User: I have two chains to understand. The target is a carrier domain-containing protein from Burkholderiales, possibly one domain of a longer protein: MSTTTFEAVADLLNTKFDVPRENIQLQAELQSLGLDSLMLMEFVFAVEDKFAVRIPEENLDPRQAHLTLADLCRAVDGCQAPGATLAAAA
The starting design is a 79-residue minibinder: SFLLPIEWFLYLEGIDPEEYLKRFRKLNLDPEVRERFLKFFRKFRDEAEKKGMSEEEYKKELKKALDEFIDEIKKIQNN

A model of the two together, with the target as the first chain:
């Protein structure tokens, strides 16, 4: 799990979704962040857009577990294979 | 995918995602539908808050709104 991924996710939560920094912890459950259903949906969209990924359902299925920010970051990192699909852009 | 955010939305609203995901899966879930979804349900949420809906009333009205949204997108995409 990349600390860069968590920092970007934390910035999104804090700046776009008004989640206080003290509540943004790797062990925090996604459902506990104070986001309503639409805001959490928008948050997932924003994460997928930010990292140019589409997170597989099996990696972040709310019905399977109490998923955390660490789980989200792990799912994002799993979609971003290093050097394989990277935009070689300057 | 776009279905994962919808699944989270339904789950958090206390709606069994299996009731609706098949119908959403049949739609072309492109960026325009994404924006229509967000706009439609933001308005729904704002109206519900303004009216002070109970949790039970909100869930009942939300299911009606989901049916309406899906049917509207089907009309747009099938025509």
């Amino acid at each position: 799990m990349s600390t860069t991924t968590f920092e970007a996710v934390a910035d999104l939560l804090n700046t776009k979704f008004d989640v206080p920094r003290e509540n943004i912890q790797l062990q925090a459950e996604l459902q506990s962040l104070g986001l309503d259903s639409l805001m959490l949906m928008e948050f997932v969209f924003a994460v997928e857009d930010k990292f140019a990924v589409r997170i597989p359902e099996e990696n972040l299925d709310p019905r399977q577990a109490h998923l955390t920010l660490a789980d989200l970051c792990r799912a994002v990192d799993g979609c971003q294979a290093p050097g394989a699909t990277l935009a070689a852009a300057a | 995918s776009f279905l994962l955010p919808i699944e989270w939305f339904l789950y958090l609203e206390g709606i069994d995602p299996e009731e609706y995901l098949k119908r959403f899966r049949k739609l072309n879930l492109d960026p325009e539908v994404r924006e229509r979804f967000l706009k439609f349900f933001r308005k729904f949420r704002d109206e519900a808050e303004k009216k002070g809906m109970s949790e039970e009333e909100y869930k009942k009205e939300l299911k009606k709104a989901l049916d309406e949204f899906i049917d509207e997108i089907k009309k747009i995409q099938n025509n």
How does the binder sit on the target?

Advisor: Mostly through its first helix. The binder's F2, P5 and F9 lie over the target's M41, with F45 near F2 and P5 and L38 near F9. L4 rests on I55, E57 and L60. W8 fills a pocket lined by L30, Q31, L40, P62 and L67, and L12 covers Q31, S37 and L40. Y11 lies on P62 and R63. On the binder's third helix, R34, R42 and R45 form salt bridges with the target's D49, E42 and D36. No laboratory measurement stands behind any of this: the structures and the outcomes are both computed.

User: Start with L12M. What does that substitution do?

Advisor: L12 sits in helix 1, against the target's Q31, S37 and L40. The mutant is predicted to be neutral, so the parent stays as it is. M12 keeps S37 and L40 but loses Q31. Leucine and methionine are both hydrophobic and similar in size, which probably explains the small effect.

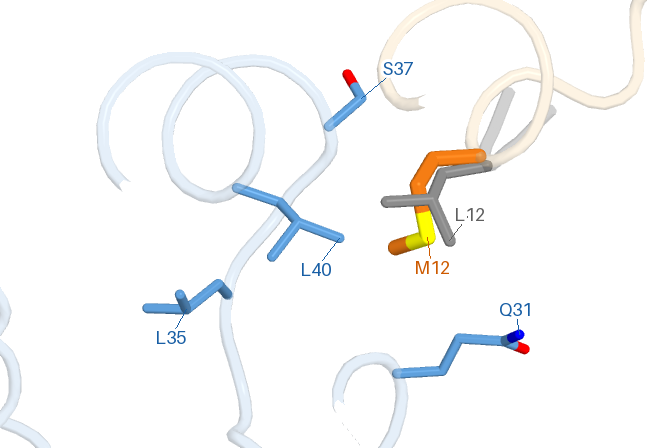
L12M beside the target's Q31, S37 and L40, with the old side chain in gray, the new one in orange and the target's residues in blue. Here and below, any dashes link polar atoms that lie close in one sampled model; some don't hold up in repeat predictions, and the text doesn't count them.

User: Now E7K + E18D, a charge reversal plus a shortened acid.

Advisor: In the parent, E7 lies on the target's P62 and pairs with R63, but it also sits near E57 and D61, which share its negative charge. E18, in helix 2, forms a salt bridge with R63. The modelled interaction gets plainly stronger, and both substitutions carry forward into a new parent. K7 now pairs with D61 and still touches P62, though it has R63 as a like-charged neighbor. D18 keeps the bridge to R63. Relief of the repulsion around position 7 is a likely reason, but the two changes come together and can't be credited separately.

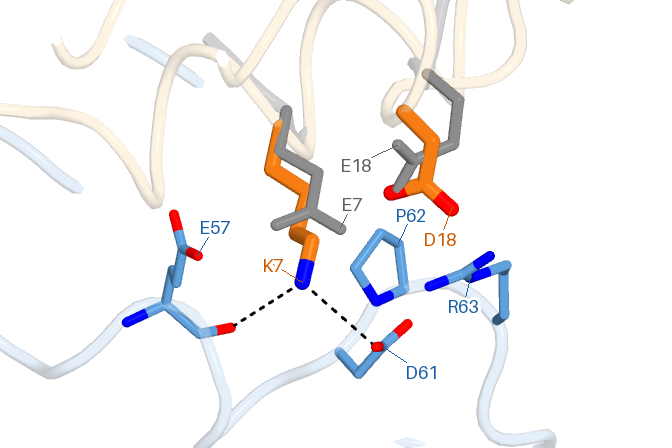
E7K and E18D near the target's E57, D61, P62 and R63.

User: Does L12M behave differently on this new parent?

Advisor: L12 again covers the target's Q31, S37 and L40. The prediction is again neutral, and the parent is kept. M12 touches the same three residues, which fits the idea that one flexible hydrophobic side chain can stand in for another here.

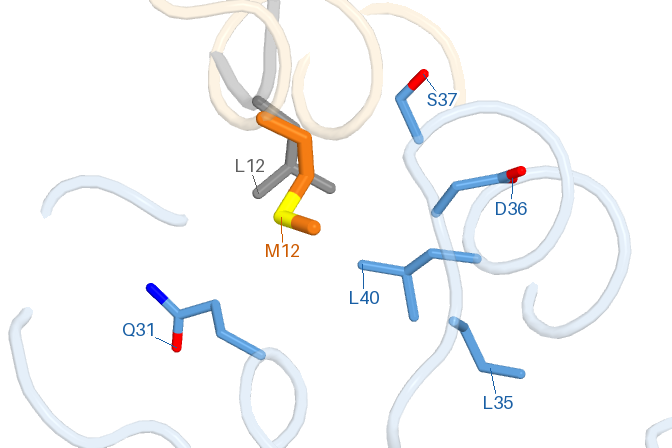
L12M on the new parent, with the target's Q31, S37 and L40.

User: What about something bigger at that position, along with a new charge: L12F + L21R?

Advisor: L12 has the contacts just described, while L21, in helix 2, only grazes the target's E57. No real change is predicted, and the parent stands. F12 reaches Q31, L40 and P62 but gives up S37, and R21 forms a salt bridge with E57. Elsewhere, F2 loses both M41 and F45, while L3 and I6 pick up F45. Gains and losses may cancel, but the pair can't be untangled.

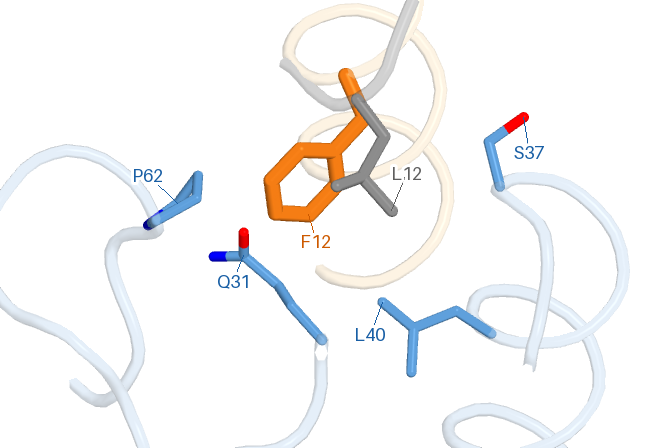
L12F beside the target's Q31, S37, L40 and P62.

User: Next, L4R + F9L, both in helix 1.

Advisor: L4 rests on the target's I55, E57 and L60, and F9 on S37, L38 and M41. This mutant is predicted to be strongly deleterious, so neither substitution is kept. R4 finds a salt bridge to E48 and a hydrogen bond to the backbone of I55, yet it leaves E57 and L60. L9 holds all three of F9's contacts, and K7 loses its bridge to D61. Putting a charge where a hydrophobic side chain sat is a plausible cause, though F9L may contribute too.

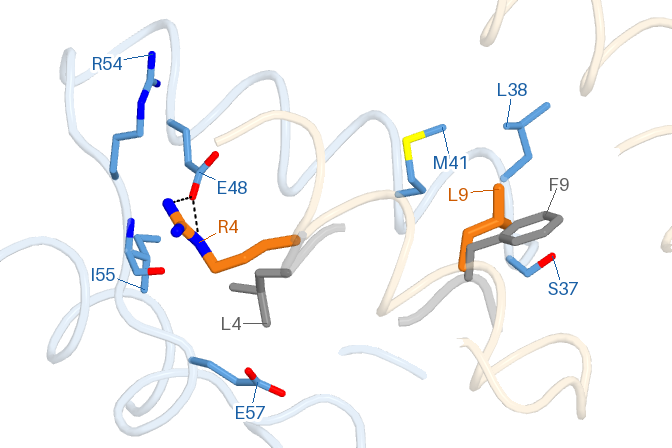
L4R and F9L, with the target's L38, M41, E48, I55 and E57 among the residues drawn.

User: And F41Y, which adds a hydroxyl in helix 3?

Advisor: F41 lies against the target's L38. The substitution is predicted to be neutral, and F41 remains in the parent. Y41 still covers L38, while a few contacts made by F2, F9 and L12 disappear. The aromatic ring is retained, which is probably why little changes.

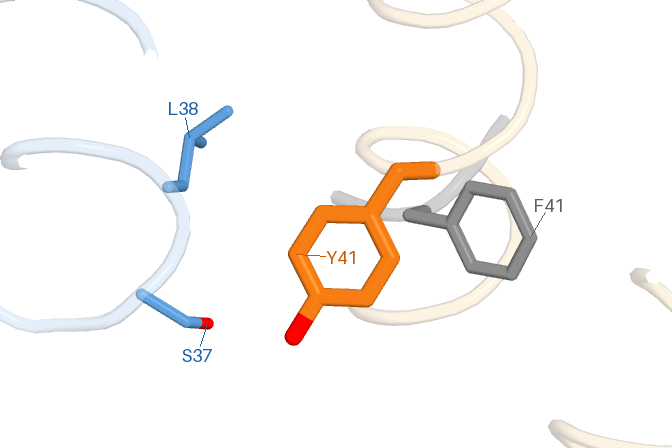
F41Y beside the target's S37 and L38.

User: Then P5A, near the start of helix 1.

Advisor: P5 touches the target's M41, V44 and F45. Here the model predicts a large gain, and P5A joins E7K and E18D in the parent. A5 keeps all three contacts. The visible difference is at S1: its backbone now hydrogen-bonds to E48 and to the backbone of I55, and its side chain bonds to the backbone of I55 as well. Alanine is smaller and less rigid than proline, which may let the start of the chain settle against the target.

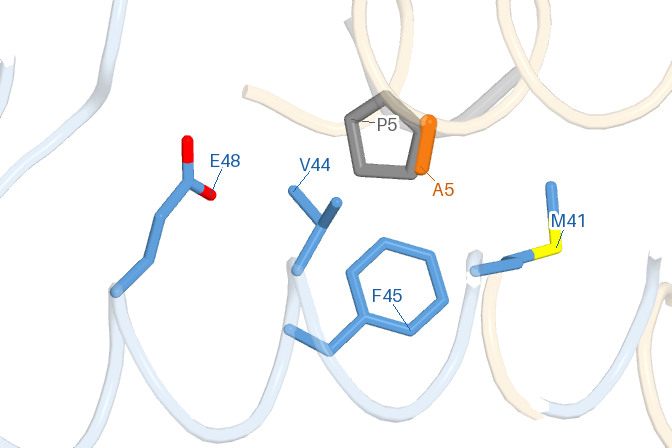
P5A beside the target's M41, V44, F45 and E48.

User: What if the arginine in helix 3 becomes aromatic, R45W?

Advisor: R45 lies along the target's D36 and L38, forms a salt bridge with D36 and hydrogen-bonds to S37. The modelled interaction gets plainly weaker, so R45 stays. W45 only brushes D36. Tryptophan has no positive charge to offer that acid, the likeliest reason for the loss.

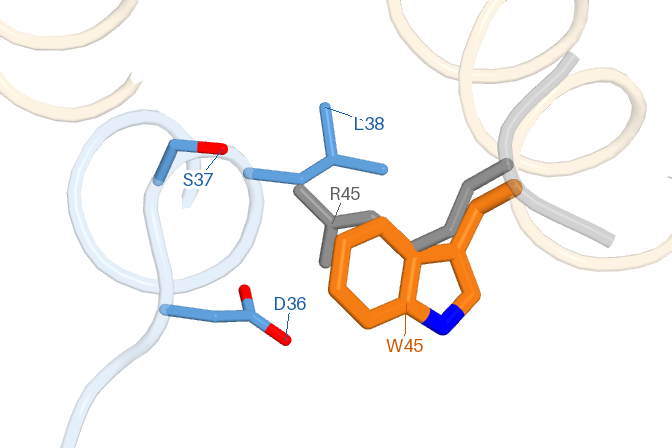
R45W near the target's D36, S37 and L38.

User: Try two methionines together, L12M + L21M.

Advisor: In the current parent, L12 covers the target's S37 and L40, and L21 has no lasting contact. The pair is predicted to be neutral, and neither substitution is adopted. M12 adds Q31 to its contacts and M21 lightly touches E57, while K7 loses a hydrogen bond to the backbone of E57. Swapping one hydrophobic side chain for another again seems to matter little.

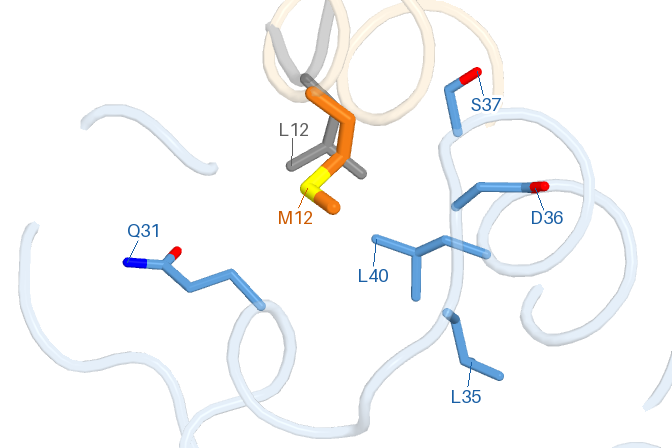
L12M beside the target's Q31, S37 and L40.

User: Now P17T + K63E, in helices 2 and 4. Do those residues touch the target at all?

Advisor: Neither has a steady contact with it. Even so, a plain predicted loss follows, and the parent is unchanged. T17 and E63 make no steady contact either. K7 loses its hydrogen bond to the backbone of E57, but the previous mutant lost that too and came out neutral. The contacts don't explain this result.

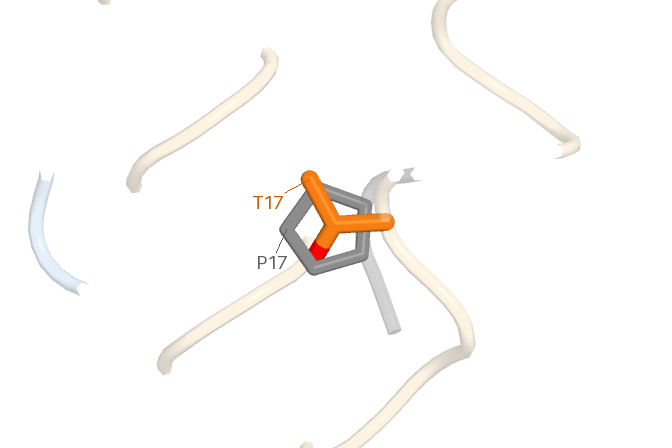
P17T, with no target residue close enough to be drawn.

User: Y11F removes a hydroxyl. Does the target miss it?

Advisor: Y11 lies on the target's P62 and R63. The substitution is predicted to be neutral, so Y11 stays in the parent. F11 covers the same two residues, which suggests that the hydroxyl is dispensable here.

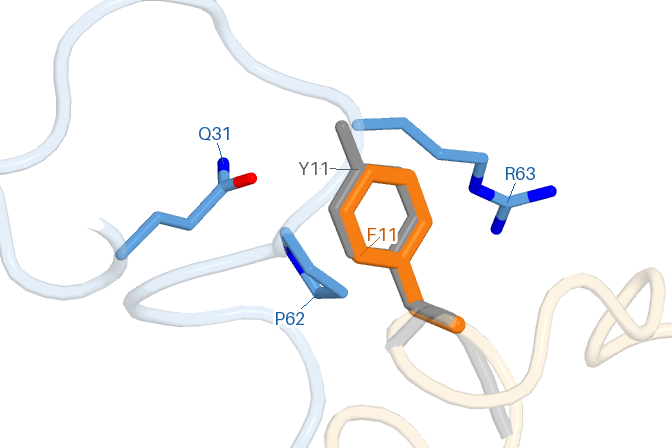
Y11F with the target's Q31, P62 and R63.

User: P17T again, this time with L21M?

Advisor: Neither P17 nor L21 holds a steady contact in the parent. The model sees no meaningful change, and the parent carries on. T17 grazes the target's R63, M21 grazes E57, and K7 again loses its bond to the backbone of E57. Such light contacts at the rim probably contribute little.

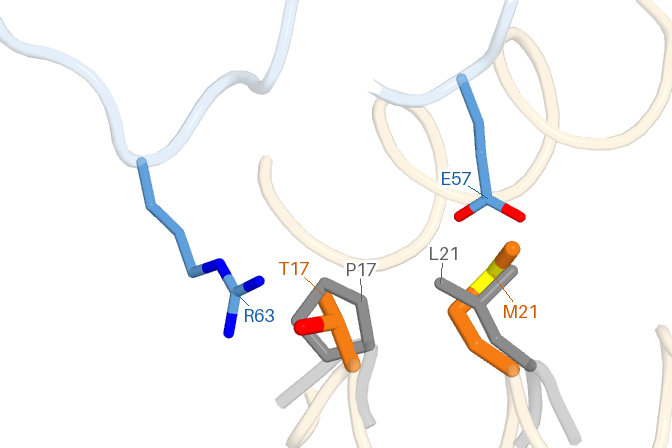
P17T and L21M near the target's E57 and R63.

User: And P17T + K75E, with the second change in helix 4?

Advisor: K75, like P17, makes no steady contact with the target. This mutant is predicted to be deleterious, to a plain degree, and is set aside. T17 brushes R63, and E75 touches nothing. P17T was neutral alongside L21M, so suspicion falls on K75E, but no variant tests it alone and the contacts give no reason.

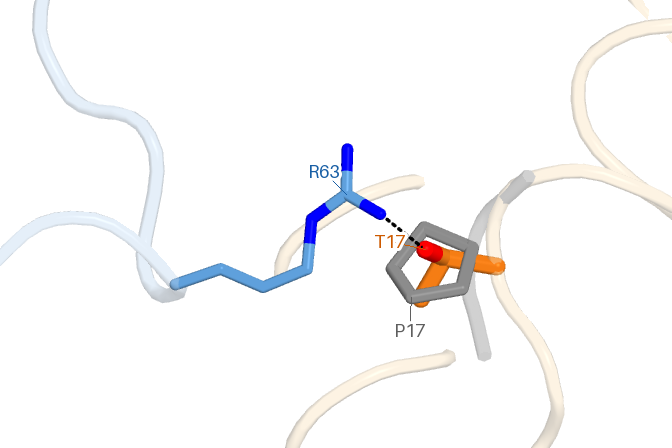
P17T near the target's R63.

User: What does K7 contribute? Consider K7A + P17T.

Advisor: K7 pairs with the target's D61, rests on D61 and P62, and hydrogen-bonds to the backbone of E57, with R63 as a like-charged neighbor. P17 has no steady contact. There is a plain predicted loss, and K7 is retained. A7 keeps only P62, while T17 now lies against R63. Losing the positive charge beside D61 is a reasonable explanation, though P17T comes along with it.

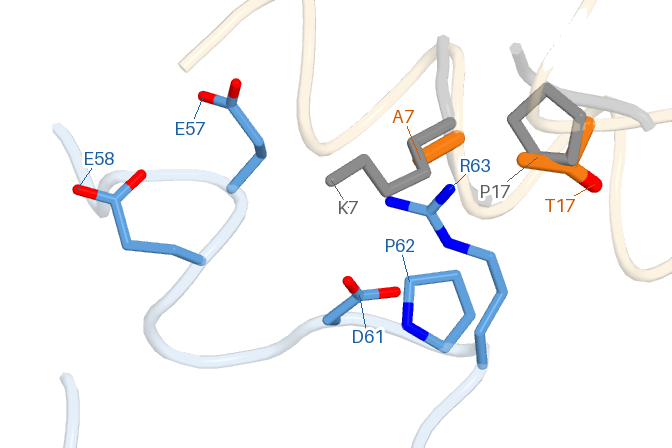
K7A and P17T, with the target's E57, D61, P62 and R63 among the residues drawn.

User: Back to position 4, with a polar but uncharged residue: L4N.

Advisor: L4 sits on the target's I55, E57 and L60. The modelled interaction becomes much weaker, so the leucine stays. N4 still touches E57 and L60 but loses I55, and the side chain of S1 no longer bonds to the backbone of I55. A polar amide is probably a poor replacement for a hydrophobic side chain at this spot.

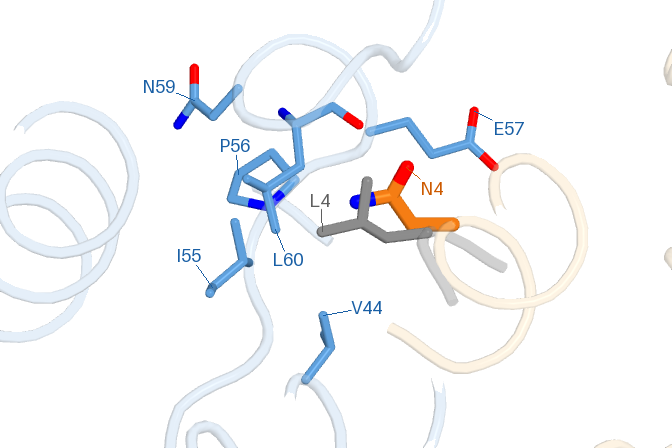
L4N with the target's I55, E57 and L60 among the residues drawn.

User: How about S1N + F41Y?

Advisor: S1 makes the three hydrogen bonds to the target's E48 and I55 described for P5A, and F41 covers L38. A large loss is predicted, and the parent keeps both residues. N1 retains the backbone bond to E48 and the side-chain bond to the backbone of I55, and adds a bond to E57, but the backbone-to-backbone bond with I55 is gone. Y41 still touches L38. F41Y was neutral alone on an earlier parent, so the larger N1 is the likelier culprit, without proof.

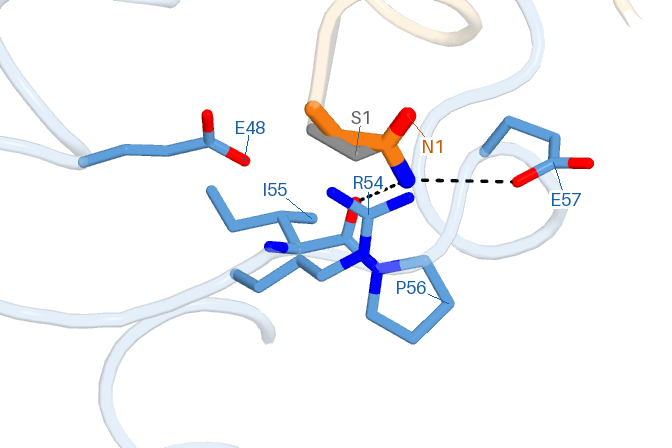
S1N near the target's E48, R54, I55 and E57.

User: P31R puts a charge at an untouched position in helix 3. Does it help?

Advisor: P31 has no steady contact with the target. The substitution is predicted to be neutral and isn't carried forward. R31 does form a salt bridge with D49. A charge pair at a surface can cost about as much in lost water contact as it returns, which may be the case here.

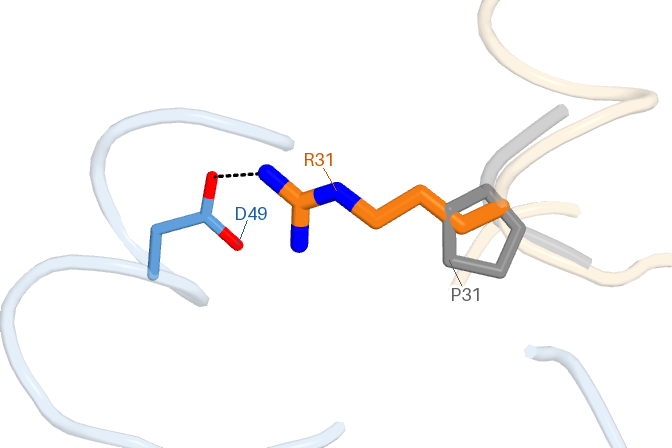
P31R beside the target's D49.

User: And histidine at position 4, L4H?

Advisor: The parent's L4 has the same contacts as before, with the target's I55, E57 and L60. L4H is predicted to be severely deleterious, and the parent is unchanged. H4 touches E57 and L60 and even gains a hydrogen bond to the backbone of L60, but it loses I55, and S1 drops both of its bonds to that residue. As with asparagine, polarity seems to be the problem.

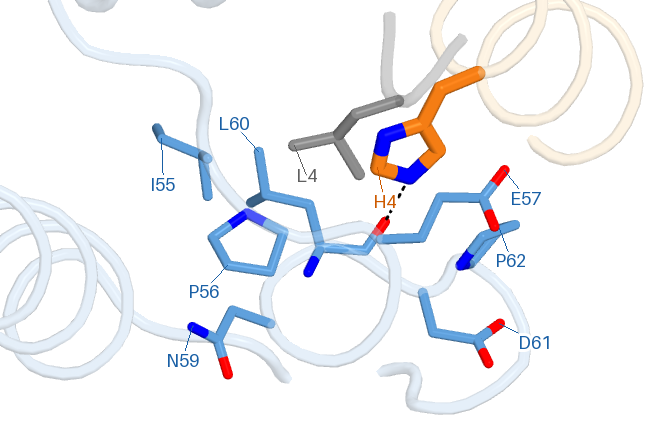
L4H with the target's I55, E57 and L60 among the residues drawn.

User: Y11M takes the ring away altogether. What then?

Advisor: Y11 rests on the target's P62 and R63. The model predicts a large loss, so Y11 stays. M11 touches the same two residues, so a list of contacts alone would miss the difference. Since phenylalanine was neutral here, the aromatic ring itself is probably what counts.

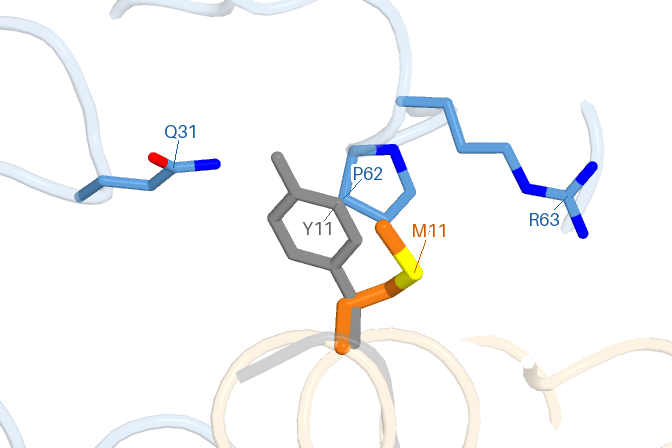
Y11M with the target's Q31, P62 and R63.

User: Which design comes out on top, and what does this target want from a binder?

Advisor: The best is the parent carrying E7K, E18D and P5A, with a large predicted gain over the starting design: SFLLAIKWFLYLEGIDPDEYLKRFRKLNLDPEVRERFLKFFRKFRDEAEKKGMSEEEYKKELKKALDEFIDEIKKIQNN

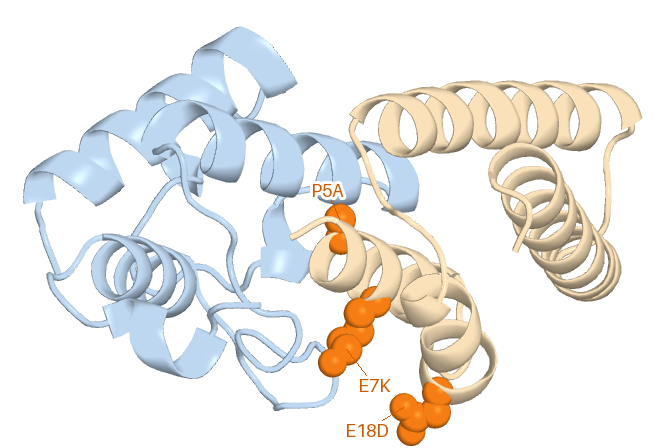
The whole final complex, with the target in pale blue, the binder in pale orange and the side chains that differ from the start as orange spheres.

The predictions favor a first helix that is hydrophobic where it meets the target. Position 4, over I55, E57 and L60, calls for leucine: asparagine and histidine each bring a large predicted loss, and arginine does too, though alongside F9L. Position 11, on P62 and R63, wants an aromatic ring, with or without a hydroxyl. Position 12 is tolerant, accepting leucine or methionine, and phenylalanine when paired with L21R. At position 5, small alanine is favored over proline.

Charge should match the local surface. Lysine at position 7 suits the acidic E57 and D61, although each test of it includes a second change. Arginine at position 45 answers D36, and tryptophan does not replace it. D18 keeps a bridge to R63, but its own share of the gain is unknown. New salt bridges at the rim, as with P31R, promise little by themselves.

The serine at position 1 is best left alone, given the bonds it makes to E48 and I55, though S1N was tried only with F41Y. It also seems wise to avoid turning the helix 4 lysines into acids: both such mutants are predicted to be worse, for reasons the contacts don't show and with P17T present each time. W8, which fills the pocket around L40 and L67, is never varied, so its importance is inferred from its contacts alone.